Designing a minibinder for thioredoxin

The target is thioredoxin from Cyanophyceae.

Target sequence: MSTDTDIVTYVEESEFDVVLNGSEEKVVVVDFTATWCGPCRLVSPLMDQLAEEYKGRAKVVKVDVDSNKPIFKKYGLRSIPAVLIFKDGILAETIVGVSPYEDFSNAVQKLL

Starting binder: SIKAAILLILQKINDIIVYYYFYILDDDDEEEEEEEEAENLSPEERAAKKRAALRMARFFSRLYLAVANQ

Predicted starting complex, target first:
Amino acid sequence: MSTDTDIVTYVEESEFDVVLNGSEEKVVVVDFTATWCGPCRLVSPLMDQLAEEYKGRAKVVKVDVDSNKPIFKKYGLRSIPAVLIFKDGILAETIVGVSPYEDFSNAVQKLL
Amino acid sequence: SIKAAILLILQKINDIIVYYYFYILDDDDEEEEEEEEAENLSPEERAAKKRAALRMARFFSRLYLAVANQ
């Protein structure tokens, strides 16, 4: 169902380890979000922008925390939106809350 | 600024609700909070509290967006 206009896809718990460790891109950005989260709506377009700028160099995905509570709890998250950035499958950066695009872009650049 | 302060407060309220929803109401394999007077919840009562928590989260989320758009 994903379209060419939405390169940021949702990842379920069963796929999560494969996305972190099996992606061609060494940097994986994970946006933890929920449909009831208003502030998440401000971060979502920034994730689209991030995915487009770093296409081929970083992979950007979303996790719906309501349907993937174990992942949310595994990383000790207490807030959404929360963006976790992994390098080679290892958590390297955490950005919690609504932040300017530059914060996400700089974090990705640092890890490339 | 007053706007930024309001947004921080709303985010903190949301954080409290999120924590309650994910770690208190939805984690029933943990030891109960026997140390405090948390009453035992029937499955129906737990579901009702989860719905109420989500309603509060949605309310403060909409308020956050309304303030952010000013």
């Amino acid at each position: 169902m994903s379209t060419d206009t939405d390169i940021v896809t949702y990842v379920e718990e069963s796929e999560f380890d494969v996305v972190l460790n099996g992606s061609e891109e060494k940097v994986v950005v994970v946006d933890f979000t929920a449909t009831w989260c208003g502030p998440c709506r401000l971060v979502s377009p920034l994730m689209d922008q991030l995915a487009e700028e770093y296409k081929g160099r970083a992979k950007v995905v979303k996790v719906d925390v309501d349907s993937n509570k174990p992942i949310f709890k595994k990383y000790g998250l207490r807030s959404i939106p929360a963006v976790l950035i992994f390098k080679d499958g290892i958590l390297a950066e955490t950005i919690v809350g609504v932040s300017p695009y530059e914060d996400f872009s700089n974090a990705v650049q640092k890890l490339l | 600024s007053i706007k930024a302060a309001i947004l921080l407060i709303l985010q903190k309220i949301n954080d409290i609700i999120v924590y309650y929803y994910f770690y208190i109401l939805d984690d029933d394999d943990e030891e109960e909070e026997e140390e405090e007077e948390a009453e035992n919840l029937s499955p129906e009562e737990r579901a009702a509290k989860k719905r109420a928590a989500l309603r509060m989260a949605r309310f403060f989320s909409r308020l956050y967006l309304a303030v952010a758009n000013q």

All structures and effects on binding here are a model's predictions, and none has been measured.

With the starting binder as the reference, what does V to E at position 18, in its first helix, do?

Prediction: Computed binding holds level. V18 lies against the target's W36 and F72. E18 keeps W36, trades F72 for S79 and hydrogen-bonds to the I80 backbone, so a polar contact may offset the lost hydrophobic one. The reference stays.

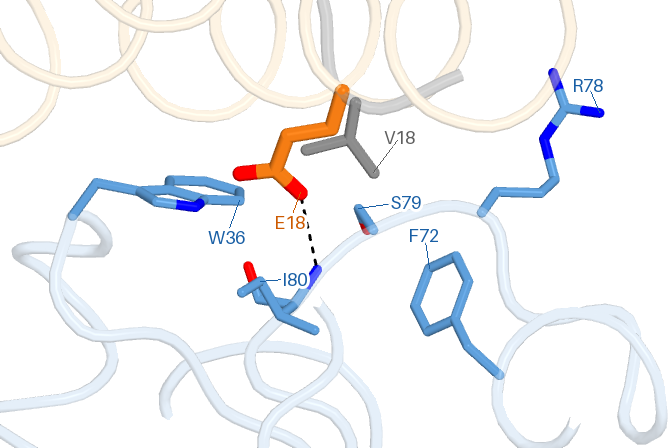
V to E at position 18 near target W36, F72, S79 and I80, with the old side chain gray, the new one orange and target residues blue. Throughout, dashed lines are the polar contacts of just the one model drawn; only those that persist from model to model count as bonds in the text.

How does a mutant with N to P at position 14, D to H at 26 and L to I at 54 fare?

Prediction: It ranks lower and is dropped. In the reference, N14 grazes the target's I80, D26 in a loop touches K69, and L54 in the third helix rests on W36. The mutant cannot be placed reliably on the target. Proline may disrupt the first helix, but no edit is tested separately.

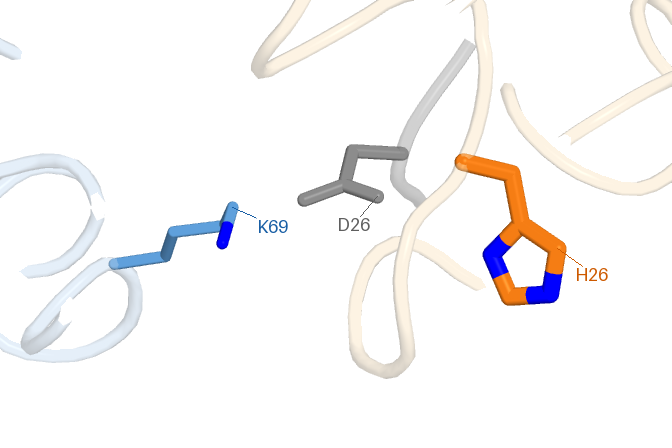
D to H at position 26, with target K69.

What follows from F to A at position 22, D to H at 26 and S to E at 61?

Prediction: The ranking hardly moves, and the reference stands. F22, in the first helix, touches target W36, V65, K69 and F72. Little A22 retains only F72 and the backbone hydrogen bond to K73, while H26 leaves K69 and just brushes K73. In the third helix, E61 exchanges serine's hydrogen bonds to the W36 and G38 backbone for packing there and a salt bridge with R41. Gains and losses may cancel.

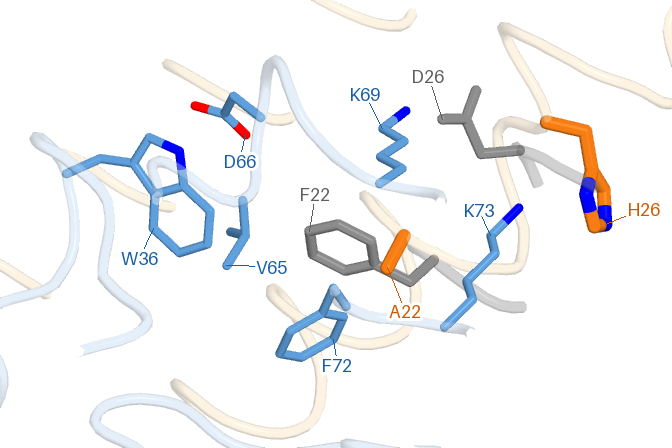
F to A at position 22 and D to H at 26, with target W36, V65, K69, F72 and K73.

What about F to M at position 22 alone?

Prediction: Computed binding goes up sharply, and this mutant becomes the reference. M22 gives up the target's W36 but keeps V65, K69, F72 and the backbone bond to K73. The binder's Y21 now reaches W36, V18 meets S79, and N14 hydrogen-bonds to the I80 backbone. Flexible methionine probably fills this hydrophobic site while letting its neighbors settle better than a rigid ring does.

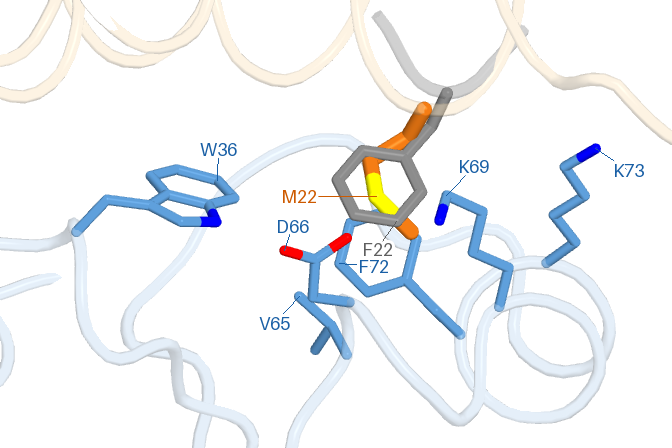
F to M at position 22, with target W36, V65, K69, F72 and K73.

How do Y to E at position 21 and M to H at 22 work together?

Prediction: The modelled interface deteriorates badly, so neither is kept. Y21 packs against target W36 and D66 and hydrogen-bonds to D66, whereas E21 merely puts a negative charge beside that aspartate. H22 preserves methionine's partners and adds a hydrogen bond to the V65 backbone. Repulsion and the lost ring are likely causes, though histidine may contribute.

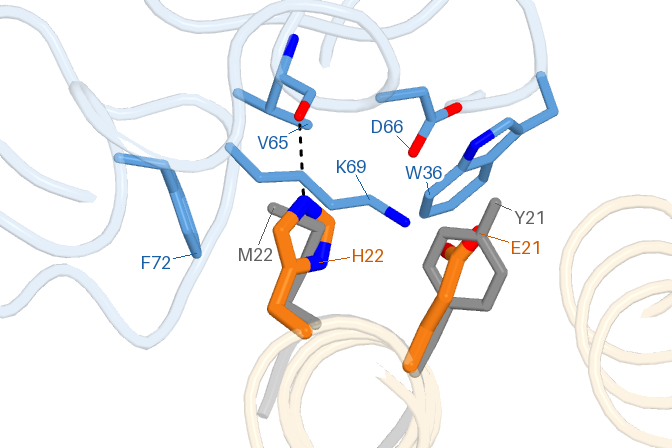
Y to E at position 21 and M to H at 22, with target W36, V65, D66, K69 and F72.

Does E to A at position 39, in the binder's second helix, matter?

Prediction: The mutant ties with the reference and is not adopted. Neither side chain makes lasting contact with the target, which probably explains the indifference.

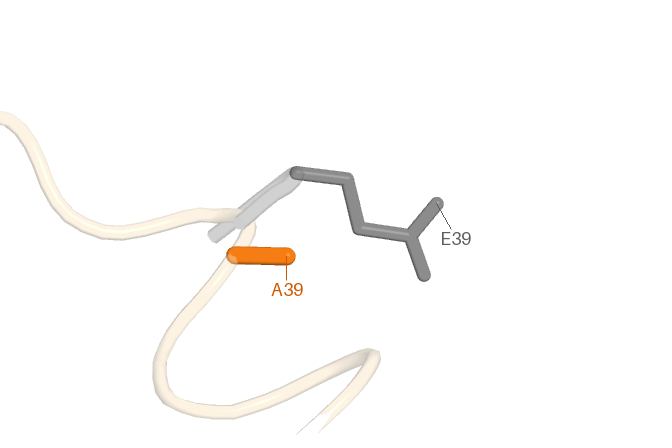
E to A at position 39, with the old binder overlaid on the new pose and no target residue close enough to draw.

What happens with Y to A at position 21 and D to Y at 26?

Prediction: The pair is computed to be strongly unfavorable and is discarded. A21 loses tyrosine's hold on target W36 and D66. Y26 lies against K69 but forfeits the salt bridge that D26 makes with K73 in this reference, and the binder's K50 comes near the like-charged K69. Both mutants lacking Y21 fall far behind, suggesting that it matters, although each carries another edit.

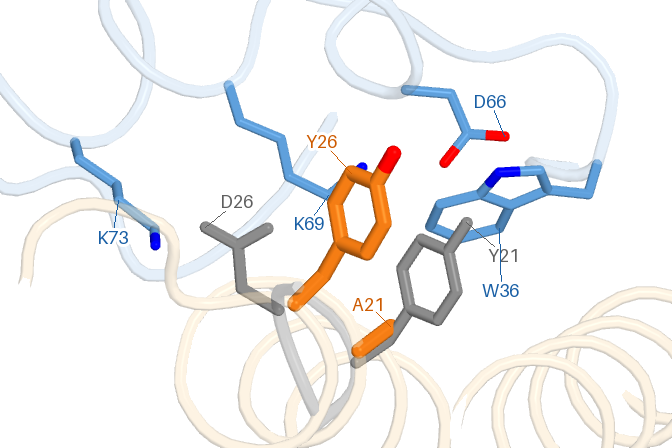
Y to A at position 21 and D to Y at 26, with target W36, D66, K69 and K73.

How does L to M at position 54 compare?

Prediction: Computed binding goes down, and L54 stays. Both side chains rest on the target's W36, so the contacts do not explain the drop. Leucine's shape may simply suit the tryptophan ring better.

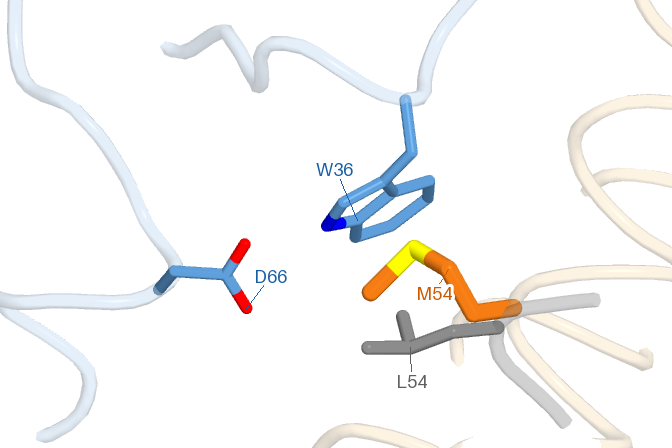
L to M at position 54, with target W36 and D66.

What is the effect of N to H at position 14?

Prediction: The ranking is essentially unchanged, as is the reference. Asparagine's hydrogen bond to the target's I80 backbone gives way to histidine packing against C37 and P39, while the binder's V18 picks up I80. The exchange appears roughly even.

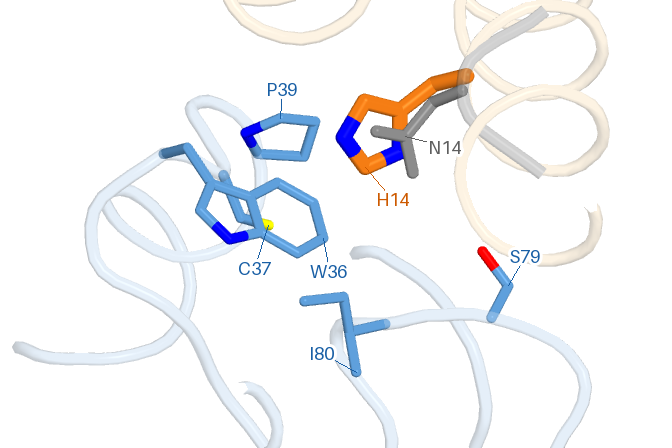
N to H at position 14, with target W36, C37, P39, S79 and I80.

Where does D to E at position 15, in the first helix, leave the design?

Prediction: It comes out behind and is set aside. Either acid touches the target's S79, and the mutant even gains a salt bridge between binder D29 and target K73. The contacts offer no clear cause, though the longer side chain may fit less well.

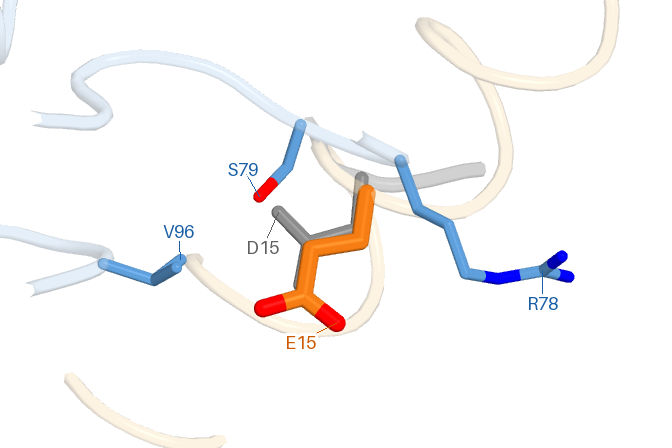
D to E at position 15, with target R78, S79 and V96.

And D to N at position 15?

Prediction: This mutant also ranks lower, so D15 remains. N15 still touches target S79, but the binder's N14 loses its bond to the I80 backbone. With the target's positive R78 nearby, the site may prefer both aspartate's charge and its short reach.

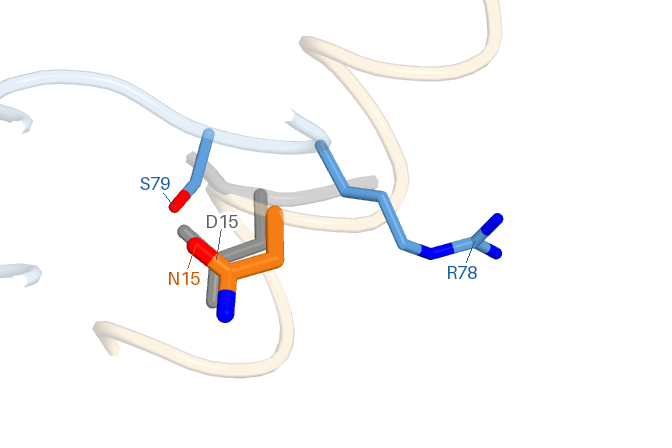
D to N at position 15, with target R78 and S79.

What does Y to W at position 23, also in the first helix, bring?

Prediction: The modelled interface is no better or worse, and Y23 is retained. Tryptophan touches target G76 in place of F72, while keeping the packing on K73 and the hydrogen bond to the L77 backbone. An aromatic side chain able to donate that bond seems sufficient.

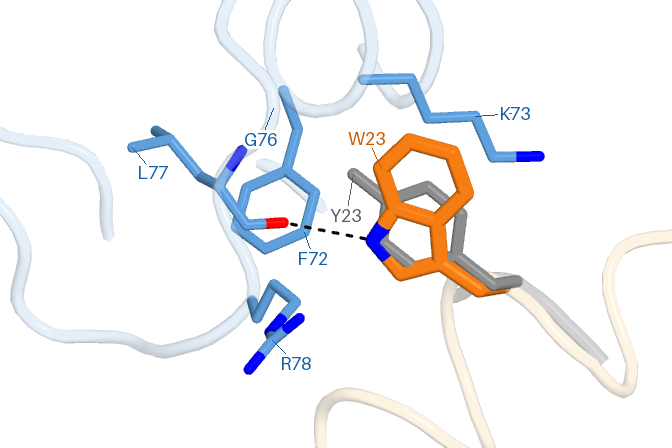
Y to W at position 23, with target F72, K73, G76, L77 and R78.

How does the binder respond to A to P at position 57, in its third helix?

Prediction: Computed binding falls steeply, and the edit is rejected. A57 sits against the target's W36, whereas the mutant has no dependable bound arrangement. Proline cannot donate a backbone hydrogen bond and probably distorts the helix that cradles W36.

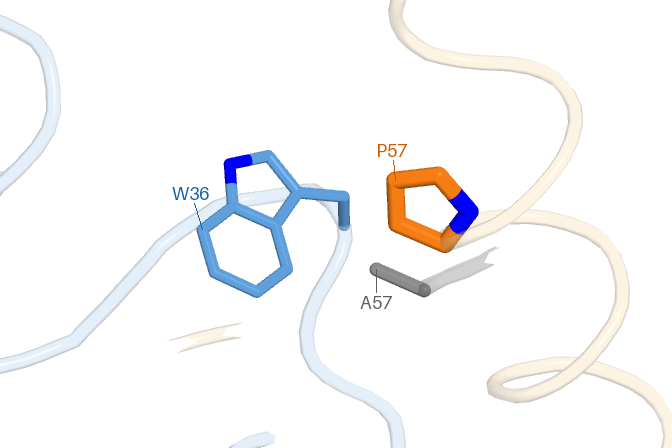
A to P at position 57, with target W36.

What if N to H at position 14 is paired with L to I at 63?

Prediction: The mutant comes out ahead and becomes the reference. H14 packs against target C37 and P39 and this time also keeps the hydrogen bond to the I80 backbone. Position 63, in the third helix, has no persistent target contact with either residue. Since H14 alone is neutral, I63 may help indirectly, perhaps by adjusting how the helices sit.

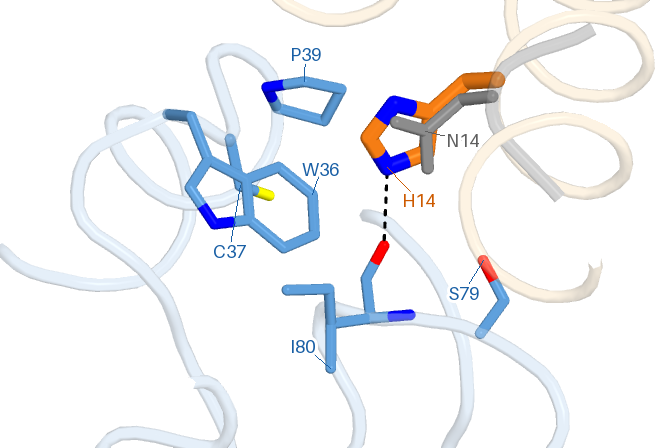
N to H at position 14, with target W36, C37, P39, S79 and I80.

How does M to L at position 22 turn out?

Prediction: It is computed to be unfavorable, so M22 stays. Leucine meets the same target residues, V65, K69 and F72, and keeps the backbone bond to K73. The contacts leave the loss unexplained, but a branched side chain may fit less comfortably than methionine's unbranched one.

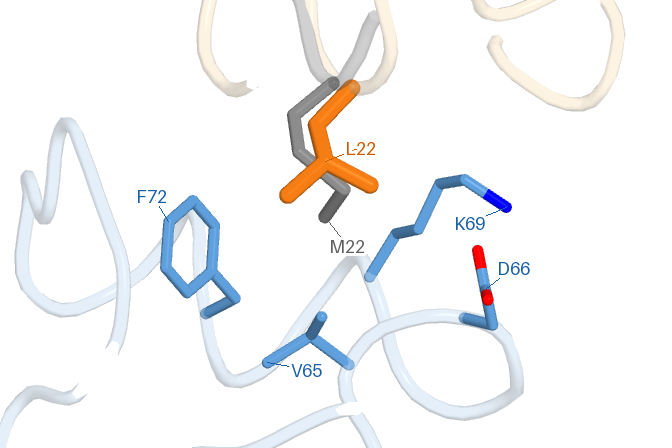
M to L at position 22, with target V65, D66, K69 and F72.

What comes of D to N at position 26, D to P at 27 and F to I at 60?

Prediction: The modelled interface improves, making this the new reference. N26 stays against target K69 and replaces its salt bridge to K73 with a backbone hydrogen bond, while the binder's D28 takes over the salt bridge. P27 only skims K73, and position 60, in the third helix, remains off the interface. Binder Q11 now bonds to the I80 backbone in place of H14. Proline may organize the loop, but the credit cannot be divided among the edits.

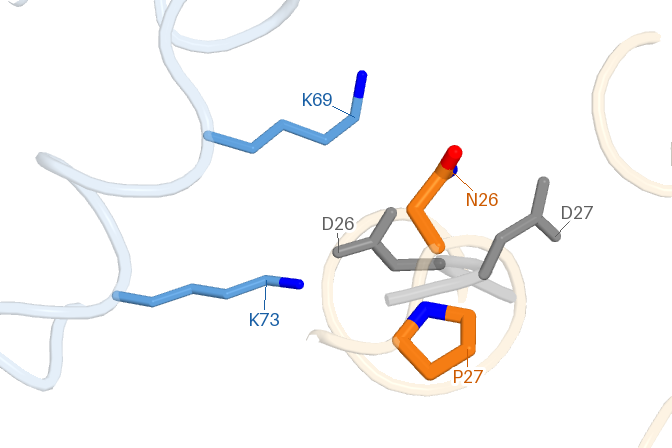
D to N at position 26 and D to P at 27, with target K69 and K73.

What is the result of H to T at position 14, Y to F at 19 and L to K at 54?

Prediction: Computed binding declines, and none is carried forward. T14 loses histidine's packing against target C37 and P39. F19, in the first helix, lies on R78 as tyrosine does, and K54 keeps W36 while adding a salt bridge to D66. Binder Y23 and Y64 also lose F72 and V98, respectively. The lost packing may outweigh the new charge pair.

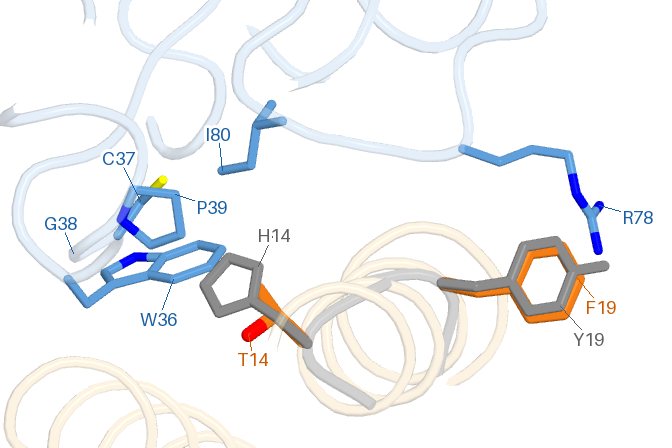
H to T at position 14 and Y to F at 19, with target W36, C37, P39, R78 and I80.

Do L to S at position 8 and K to R at 49 change anything?

Prediction: The mutant ranks about level, and the reference is kept. These positions, in the first and third helices, do not steadily touch the target before or after, which fits the lack of effect.

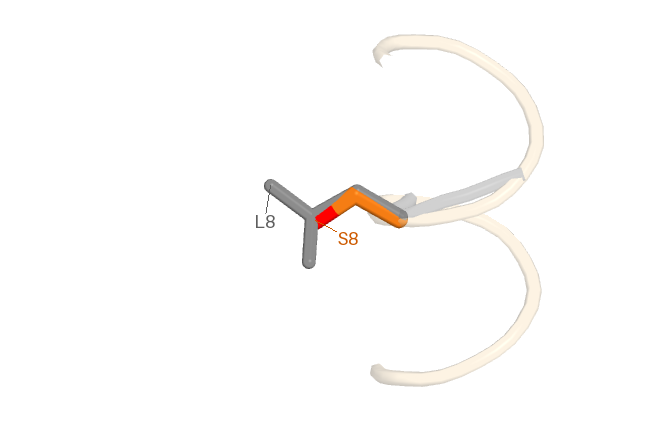
L to S at position 8, with no target residue near enough to show.

The best design overall carries H14, M22, N26, P27, I60 and L63 replaced by I. It ranks far above the start, with a confidently predicted interface.

Final binder: SIKAAILLILQKIHDIIVYYYMYILNPDDEEEEEEEEAENLSPEERAAKKRAALRMARFISRIYLAVANQ

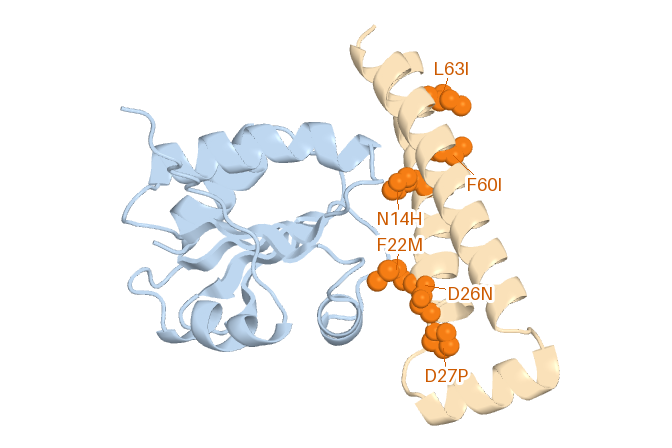
The whole final complex, with the target pale blue, the binder pale orange and side chains that differ from the start as orange spheres.

For this target, the predictions favor enclosing W36 with binder V18, Y21, L54, A57 and R58, with S61 hydrogen-bonding to the W36 and G38 backbone. Methionine is the preferred residue tested at 22, against target V65, K69 and F72. Tyrosine suits 21, where it also bonds to D66, and 23 takes a hydrogen-bonding aromatic residue reaching the L77 backbone.

Around this core, the favored design has aspartate at 15 by the target's S79, an aromatic ring at 19 on R78, histidine at 14 against C37 and P39, a hydrogen bond to the I80 backbone and a loop acid paired with K73. Binder Y64 and L65 cover the target's P39 and L42, though neither is edited here.

The predictions argue against proline in the contacting helices, removing Y21 or putting an acid there beside target D66, and even conservative swaps of binder D15, M22 or L54.